# Fitting a minibinder to a phage protein

The binder covers a mostly helical surface of a phage protein, where hydrophobic side chains lie among acidic ones, bordered by loops. It is a 71-residue minibinder that meets this surface with its second and third helices.

Target sequence: MSEPVDIDNDEEEFAENTLIEAIENQIANDNPPAAKATFNKLTLVGYEREEILNLMAHVLAVEIDAILEEDRAFDTQWYEAALRALPELPPEKQ

Starting binder: SMSLEEKLEKLLERLEEIFEEAEEREEKGEMSEKERKRVERYVRIYNVLKENPGDEFLVENLITYAEKFLQ

This is the structural model for those sequences.
Amino acid sequence: MSEPVDIDNDEEEFAENTLIEAIENQIANDNPPAAKATFNKLTLVGYEREEILNLMAHVLAVEIDAILEEDRAFDTQWYEAALRALPELPPEKQ
Amino acid sequence: SMSLEEKLEKLLERLEEIFEEAEEREEKGEMSEKERKRVERYVRIYNVLKENPGDEFLVENLITYAEKFLQ
């Protein structure tokens, strides 16, 4: 009996849950400045910690996916702008 | 705690081990499509890190990403 390919598992492993620690490190180090600023803003607006971290992890996942697909360096300017736009999520990059 | 350079060095070594193991599994016909795509993503991570070792923000985030994925 062959097992089916689990496409959903691959996407989840590269998405929000994988990157929560990275987001927590960015907030703790205040690097980039938009990370702590965004966390604080969304906390004041009334979002739960877990939801904030998942939103921010999604933004990071979009950029990491783009870096790996395009074989390029991190676009910090785009990343910080996308964080500051939360809770509005960026479109998926191709 | 380990320095960023030490973490990078250890990750690159671990990825090279993974590539050797994947080659052996591929030769034996033991690689699923899911596993193959996973190894391809590791290769892309490896190449970006090798080409940008001095970009500390990139390196730190990719190491964190890869270490969680490898656990």

Nothing here is measured in a lab: the structures are computed, and so is each outcome. Mutations always refer to the binder, and each variant is built on, and compared with, the best design so far.

## The helices and the target's loops

Imagine a binder that differs from the start only by I45→L/F57→S: how would its affinity compare? It is predicted to be far lower. In helix 2, I45 rests on target L68, while F57, in helix 3, nestles among target Q26, N31, P32 and F74. The variant has no reliable modelled placement. Serine probably leaves the ring's space empty, but the two mutations cannot be separated.

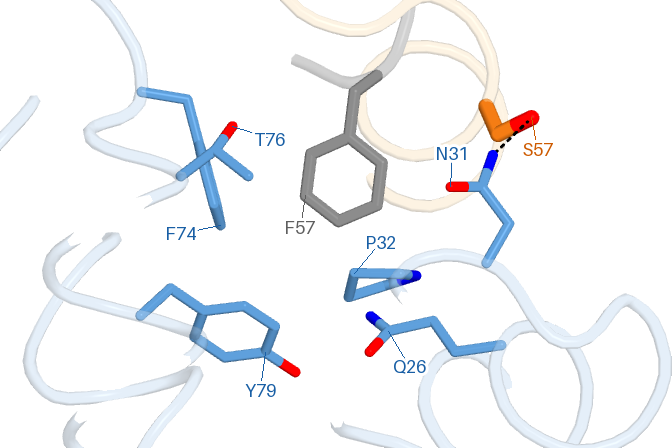
F57→S beside target Q26, P32 and F74, with the old side chain gray, the new one orange and target residues blue. Dashes in these pictures mark polar contacts in a single prediction; the text counts only contacts that most of the models share.

What is the verdict on V48→R/F57→L/T64→K/K68→Y? Detrimental, by prediction. The binder's R48 and K64 form salt bridges to target D71 and E21 respectively, but position 68 gives up its own bridge, and binder Y65 loses target T18 and L19. New charge pairs may not repay lost packing, though no single mutation can be blamed.

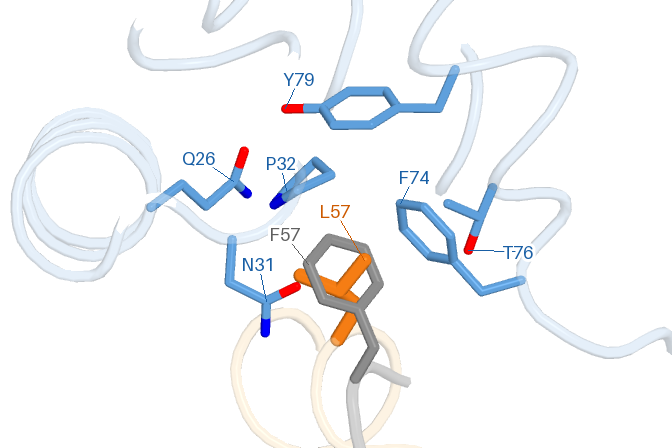
F57→L among target Q26, N31, P32 and F74.

Does N52→Y/K68→A enhance binding? Yes, predicted binding improves, and both mutations are kept. In the binder's loop, N52 only grazes target A73, whereas tyrosine lies against target R72 and A73 and hydrogen-bonds to the backbone of target D71. Binder A68 still touches target T18 but loses lysine's salt bridge to target E21. The longer reach of tyrosine is a plausible cause, untested alone.

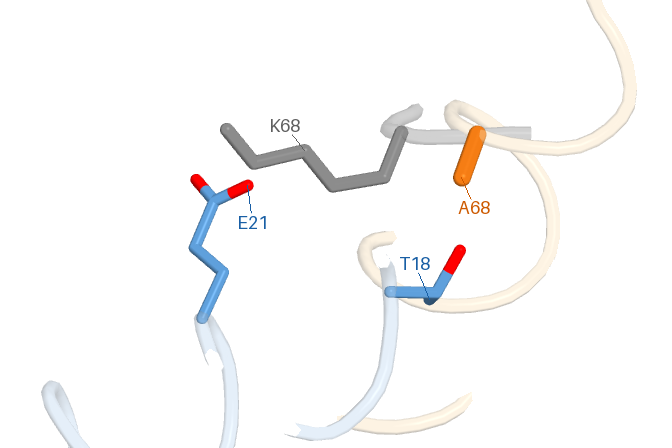
K68→A next to target T18 and E21.

Does E51→H leave the binder better or worse off? Better, in the prediction, and it is carried forward. E51, at the end of helix 2, holds a negative charge near target D71. Histidine instead touches that aspartate and hydrogen-bonds to it, probably turning repulsion into attraction.

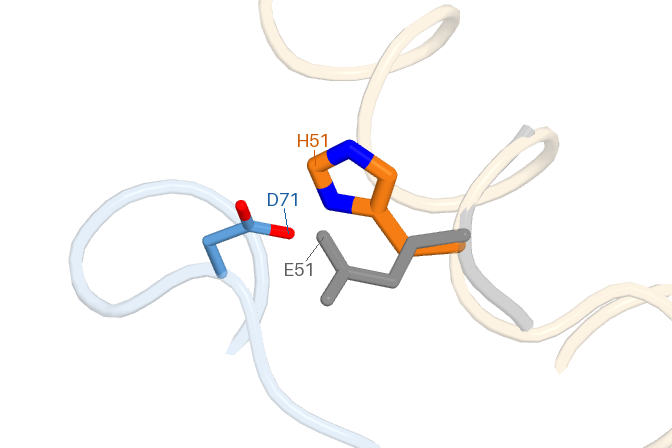
E51→H next to target D71.

## The binder's loop and its flanking helices

Is binding diminished in E33→N/D55→N/F57→T/L58→F? Yes, predicted binding falls steeply. E33 has no lasting target contact, but D55 hydrogen-bonds to the backbone of target F74, a residue that binder F57 and L58 both press against. Reshaping this cluster may spoil its fit, although the modelled complex is too uncertain to show how.

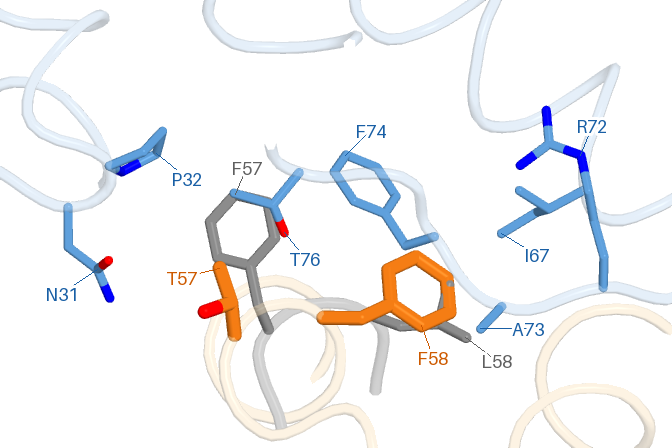
F57→T and L58→F near target P32, I67 and F74.

Should we expect D55→L/F69→M to leave binding intact? No, expect a large change for the worse. Leucine cannot make the loop aspartate's hydrogen bond, and methionine replaces a helix 3 ring that leans on target F14. With no trustworthy structure, this variant alone cannot tell us which matters.

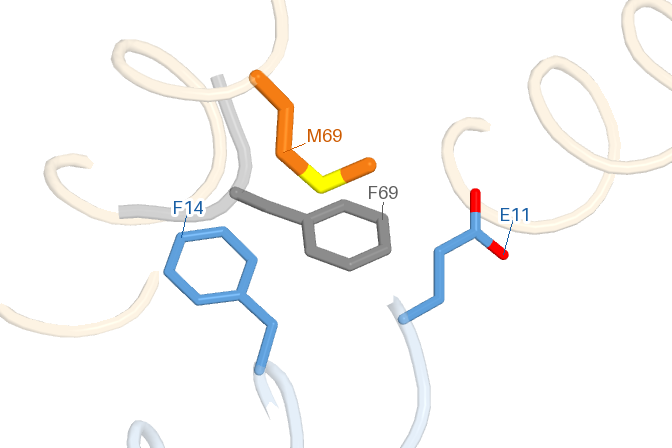
F69→M near target E11 and F14.

Imagine D55→L by itself: how would affinity compare? Again it is predicted to be far lower, with no dependable docking. This mutation therefore suffices for the loss. Aspartate can accept a hydrogen bond from the backbone of target F74, and that bond probably anchors the binder's loop.

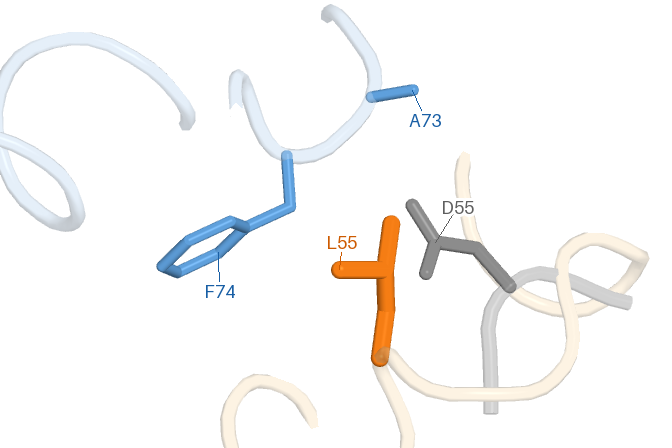
D55→L, laid onto the earlier design's pose, beside target A73 and F74.

What is the verdict on R41→L/F57→Y? Strongly detrimental to predicted binding. Leucine cannot keep the salt bridge from R41, in helix 2, to target D65, and tyrosine adds a hydroxyl where F57 meets target Q26, P32, F74 and Y79. Crowding is possible, but no convincing complex emerges to confirm it.

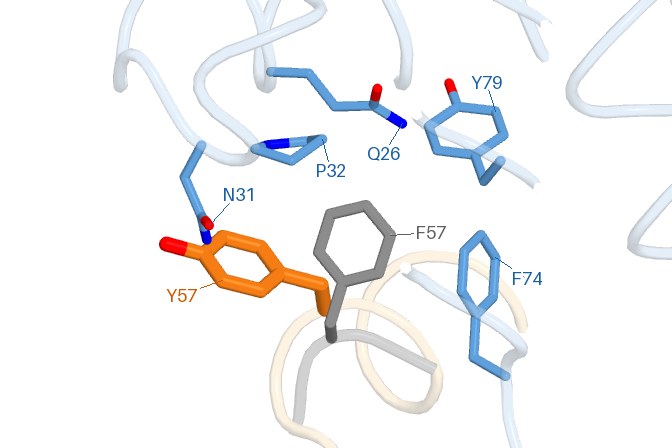
F57→Y, laid onto the earlier design's pose, among target Q26, P32, F74 and Y79.

Does R44→K enhance binding? No, computed binding is essentially unaltered, and arginine stays. Either side chain at this helix 2 position lies along target L68 and pairs with target E69, as one might expect of long, positively charged residues.

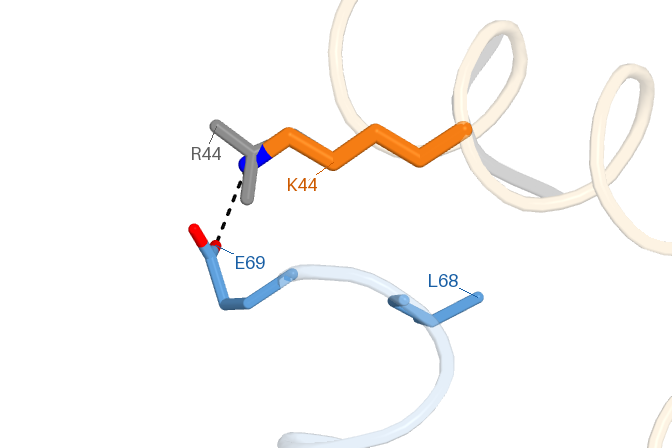
R44→K beside target L68 and E69.

Is the binder better or worse with F57→L alone? It is predicted to bind better, and this becomes the best design so far. Leucine keeps target P32 and F74 while exchanging target Q26 and Y79 for N31 and T76. Nearby, binder L58 gains target A73 and binder N61 gains target L60, suggesting that a smaller hydrophobic residue lets helix 3 settle. The earlier setback involving F57→L thus probably reflects its companions or the different background.

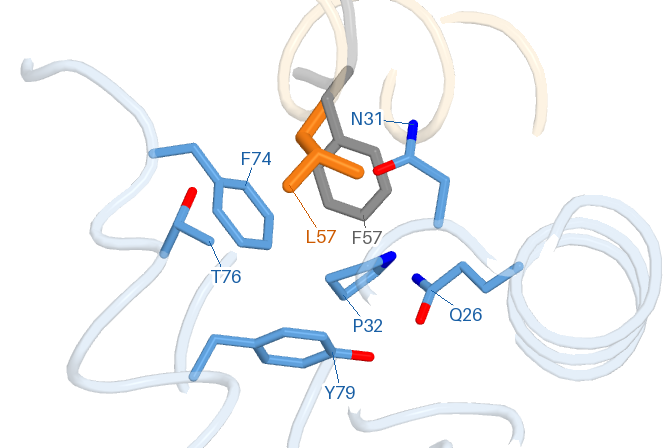
F57→L among target N31, P32, F74 and T76.

Is binding diminished in V48→K/H51→K/D55→M/A68→H? Yes, greatly, according to the prediction, which cannot place this binder reliably. Beforehand, V48 sits on target I67, L68 and D71, H51 bonds to target D71, and A68 touches target T18. Methionine, like leucine, cannot make D55's hydrogen bond, which might be enough, but the other mutations may contribute.

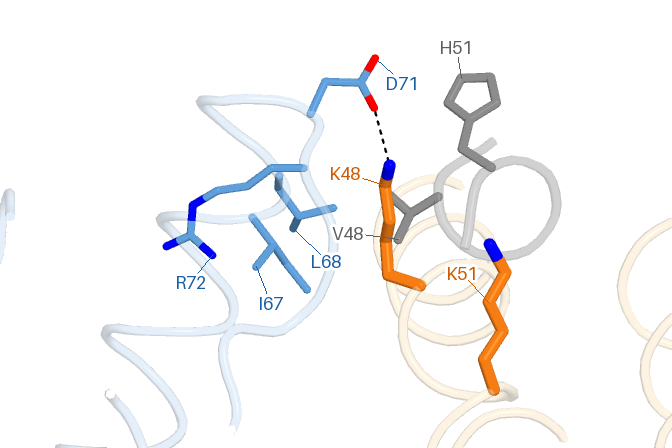
V48→K and H51→K near target I67, L68 and D71.

Should we expect Y52→W to change binding? Expect it to stay about the same, so tyrosine remains. Tryptophan still covers target D71, R72 and A73, though the backbone hydrogen bond disappears and binder V48 loses target L68. Aromatic packing therefore seems to matter more here than the hydroxyl.

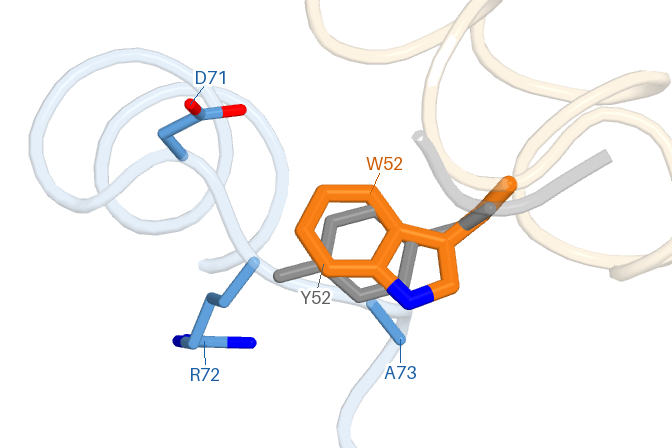
Y52→W against target D71, R72 and A73.

## Along the helical faces

Imagine changing only Y65→D: how would affinity compare? It is predicted to be far lower, and the binder's position becomes uncertain. Y65, in helix 3, contacts target L19. Aspartate is short, charged and costly to strip of water, so it probably suits this hydrophobic patch poorly.

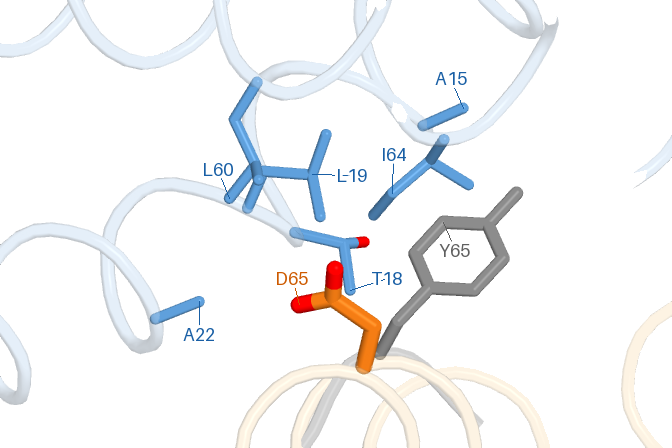
Y65→D, laid onto the earlier design's pose, near target A15, T18 and L19.

What is the verdict on E24→K? Neutral in the prediction, and it is not kept. Neither residue makes lasting contact with the target from helix 1, which likely explains why reversing the charge does so little.

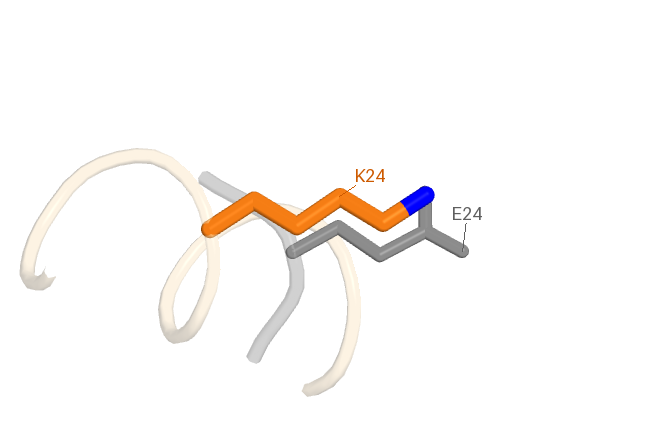
E24→K, with no target residue close enough to be drawn.

Does D55→E/E56→N/L58→S/Y65→N enhance binding? No, predicted binding is much reduced, leaving no credible arrangement to inspect. E56 merely brushes target N31, but L58 contacts target I67, A73 and F74, and Y65 contacts target L19. Small polar replacements probably sacrifice that packing, while the longer glutamate may misplace the loop's hydrogen bond. Their separate effects are unknown.

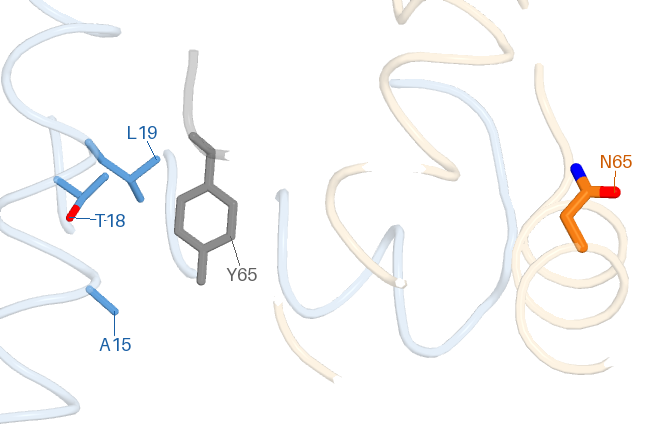
Y65→N, laid onto the earlier design's pose, near target A15, T18 and L19.

Does R41→K/N61→S/T64→I/F69→M leave binding better or worse? Better, as modelled, and all four mutations are kept. Isoleucine adds target T18 to threonine's contacts with target E21 and A22. Serine gives up a hydrogen bond to target Q26 and contact with target L60, but meets target I64, while binder E60 gains a hydrogen bond to target N25.

There are other losses: K41 lacks arginine's contacts with target D65 and L68, M69 keeps target F14 but not A15, and binder Y65 leaves target L19. A better seating of helix 3 may outweigh these, but the credit belongs to the group.

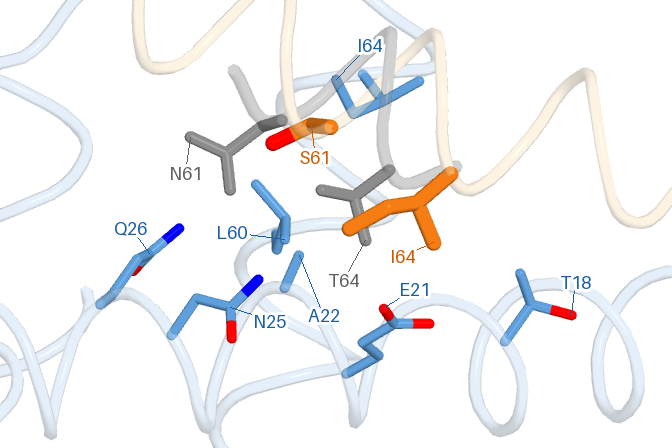
T64→I and N61→S near target T18, E21, A22, Q26 and I64.

Is binding diminished in V48→Y/M69→L? Yes, the predicted drop is large. Tyrosine keeps target I67 but loses valine's contacts with target L68 and D71, and leucine scarcely reaches target F14. Binder H51 also loses its hydrogen bond, and binder L58 and S61 lose some packing. The bulky ring may wedge the surfaces apart, though neither mutation is tested alone.

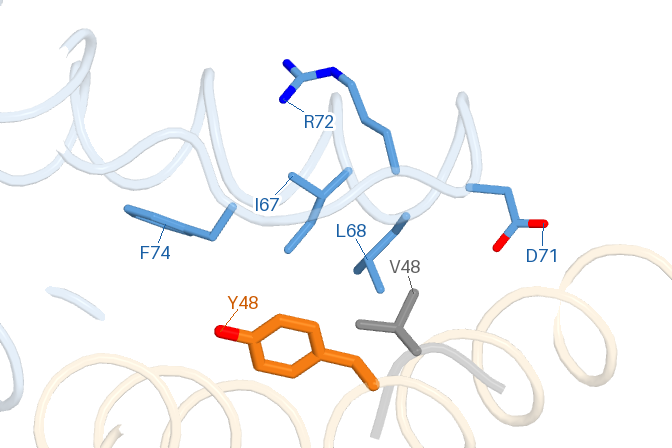
V48→Y beside target I67, L68 and D71.

Should we expect R44→E to leave binding intact, or change it? Expect it roughly intact, and the mutation is not adopted. Glutamate loses the salt bridge to target E69 and only skims target L68. The contacts do not explain this tolerance, which suggests that the bridge contributes little.

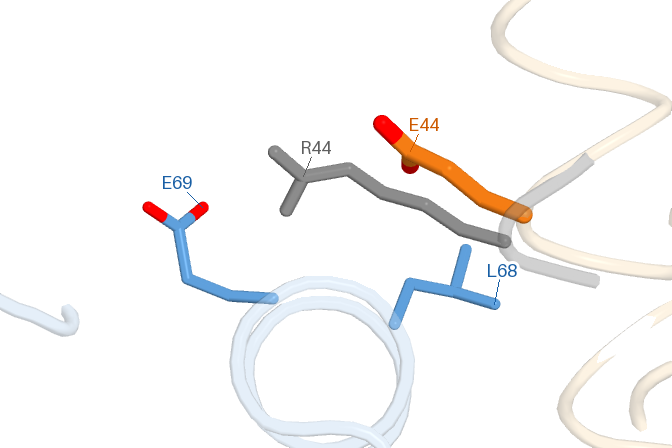
R44→E beside target L68 and E69.

## The whole interface

The best design overall carries R41→K/E51→H/N52→Y/F57→L/N61→S/T64→I/K68→A/F69→M. It is predicted to bind far better than the start, with a confidently modelled interface.

Final binder: SMSLEEKLEKLLERLEEIFEEAEEREEKGEMSEKERKRVEKYVRIYNVLKHYPGDELLVESLIIYAEAMLQ

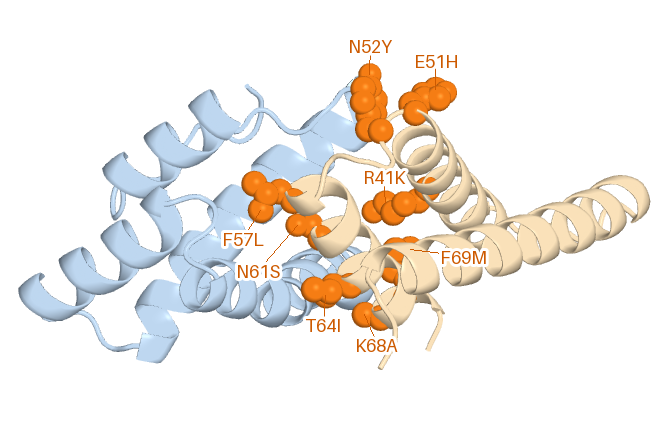
The final complex, with the target pale blue, the binder pale orange and side chains that differ from the start as orange spheres.

The predictions favor a binder that fits closely around the target's loop from D71 to F74. Single mutations give the clearest guidance: aspartate at binder position 55 for a backbone hydrogen bond, histidine rather than glutamate at 51, leucine rather than phenylalanine at 57, and tyrosine rather than aspartate at 65. Either tyrosine or tryptophan serves at 52.

Combined mutations suggest, less firmly, compact hydrophobic residues at binder positions 45, 48, 58 and 64, small ones at 61 and 68, and a side chain at 69 that reaches target F14. Salt bridges from positions 41, 44 and 68 appear dispensable. The predictions argue against replacing the loop aspartate, placing an acid opposite target D71, adding bulk at 48, or trading hydrophobic contacts for short polar side chains.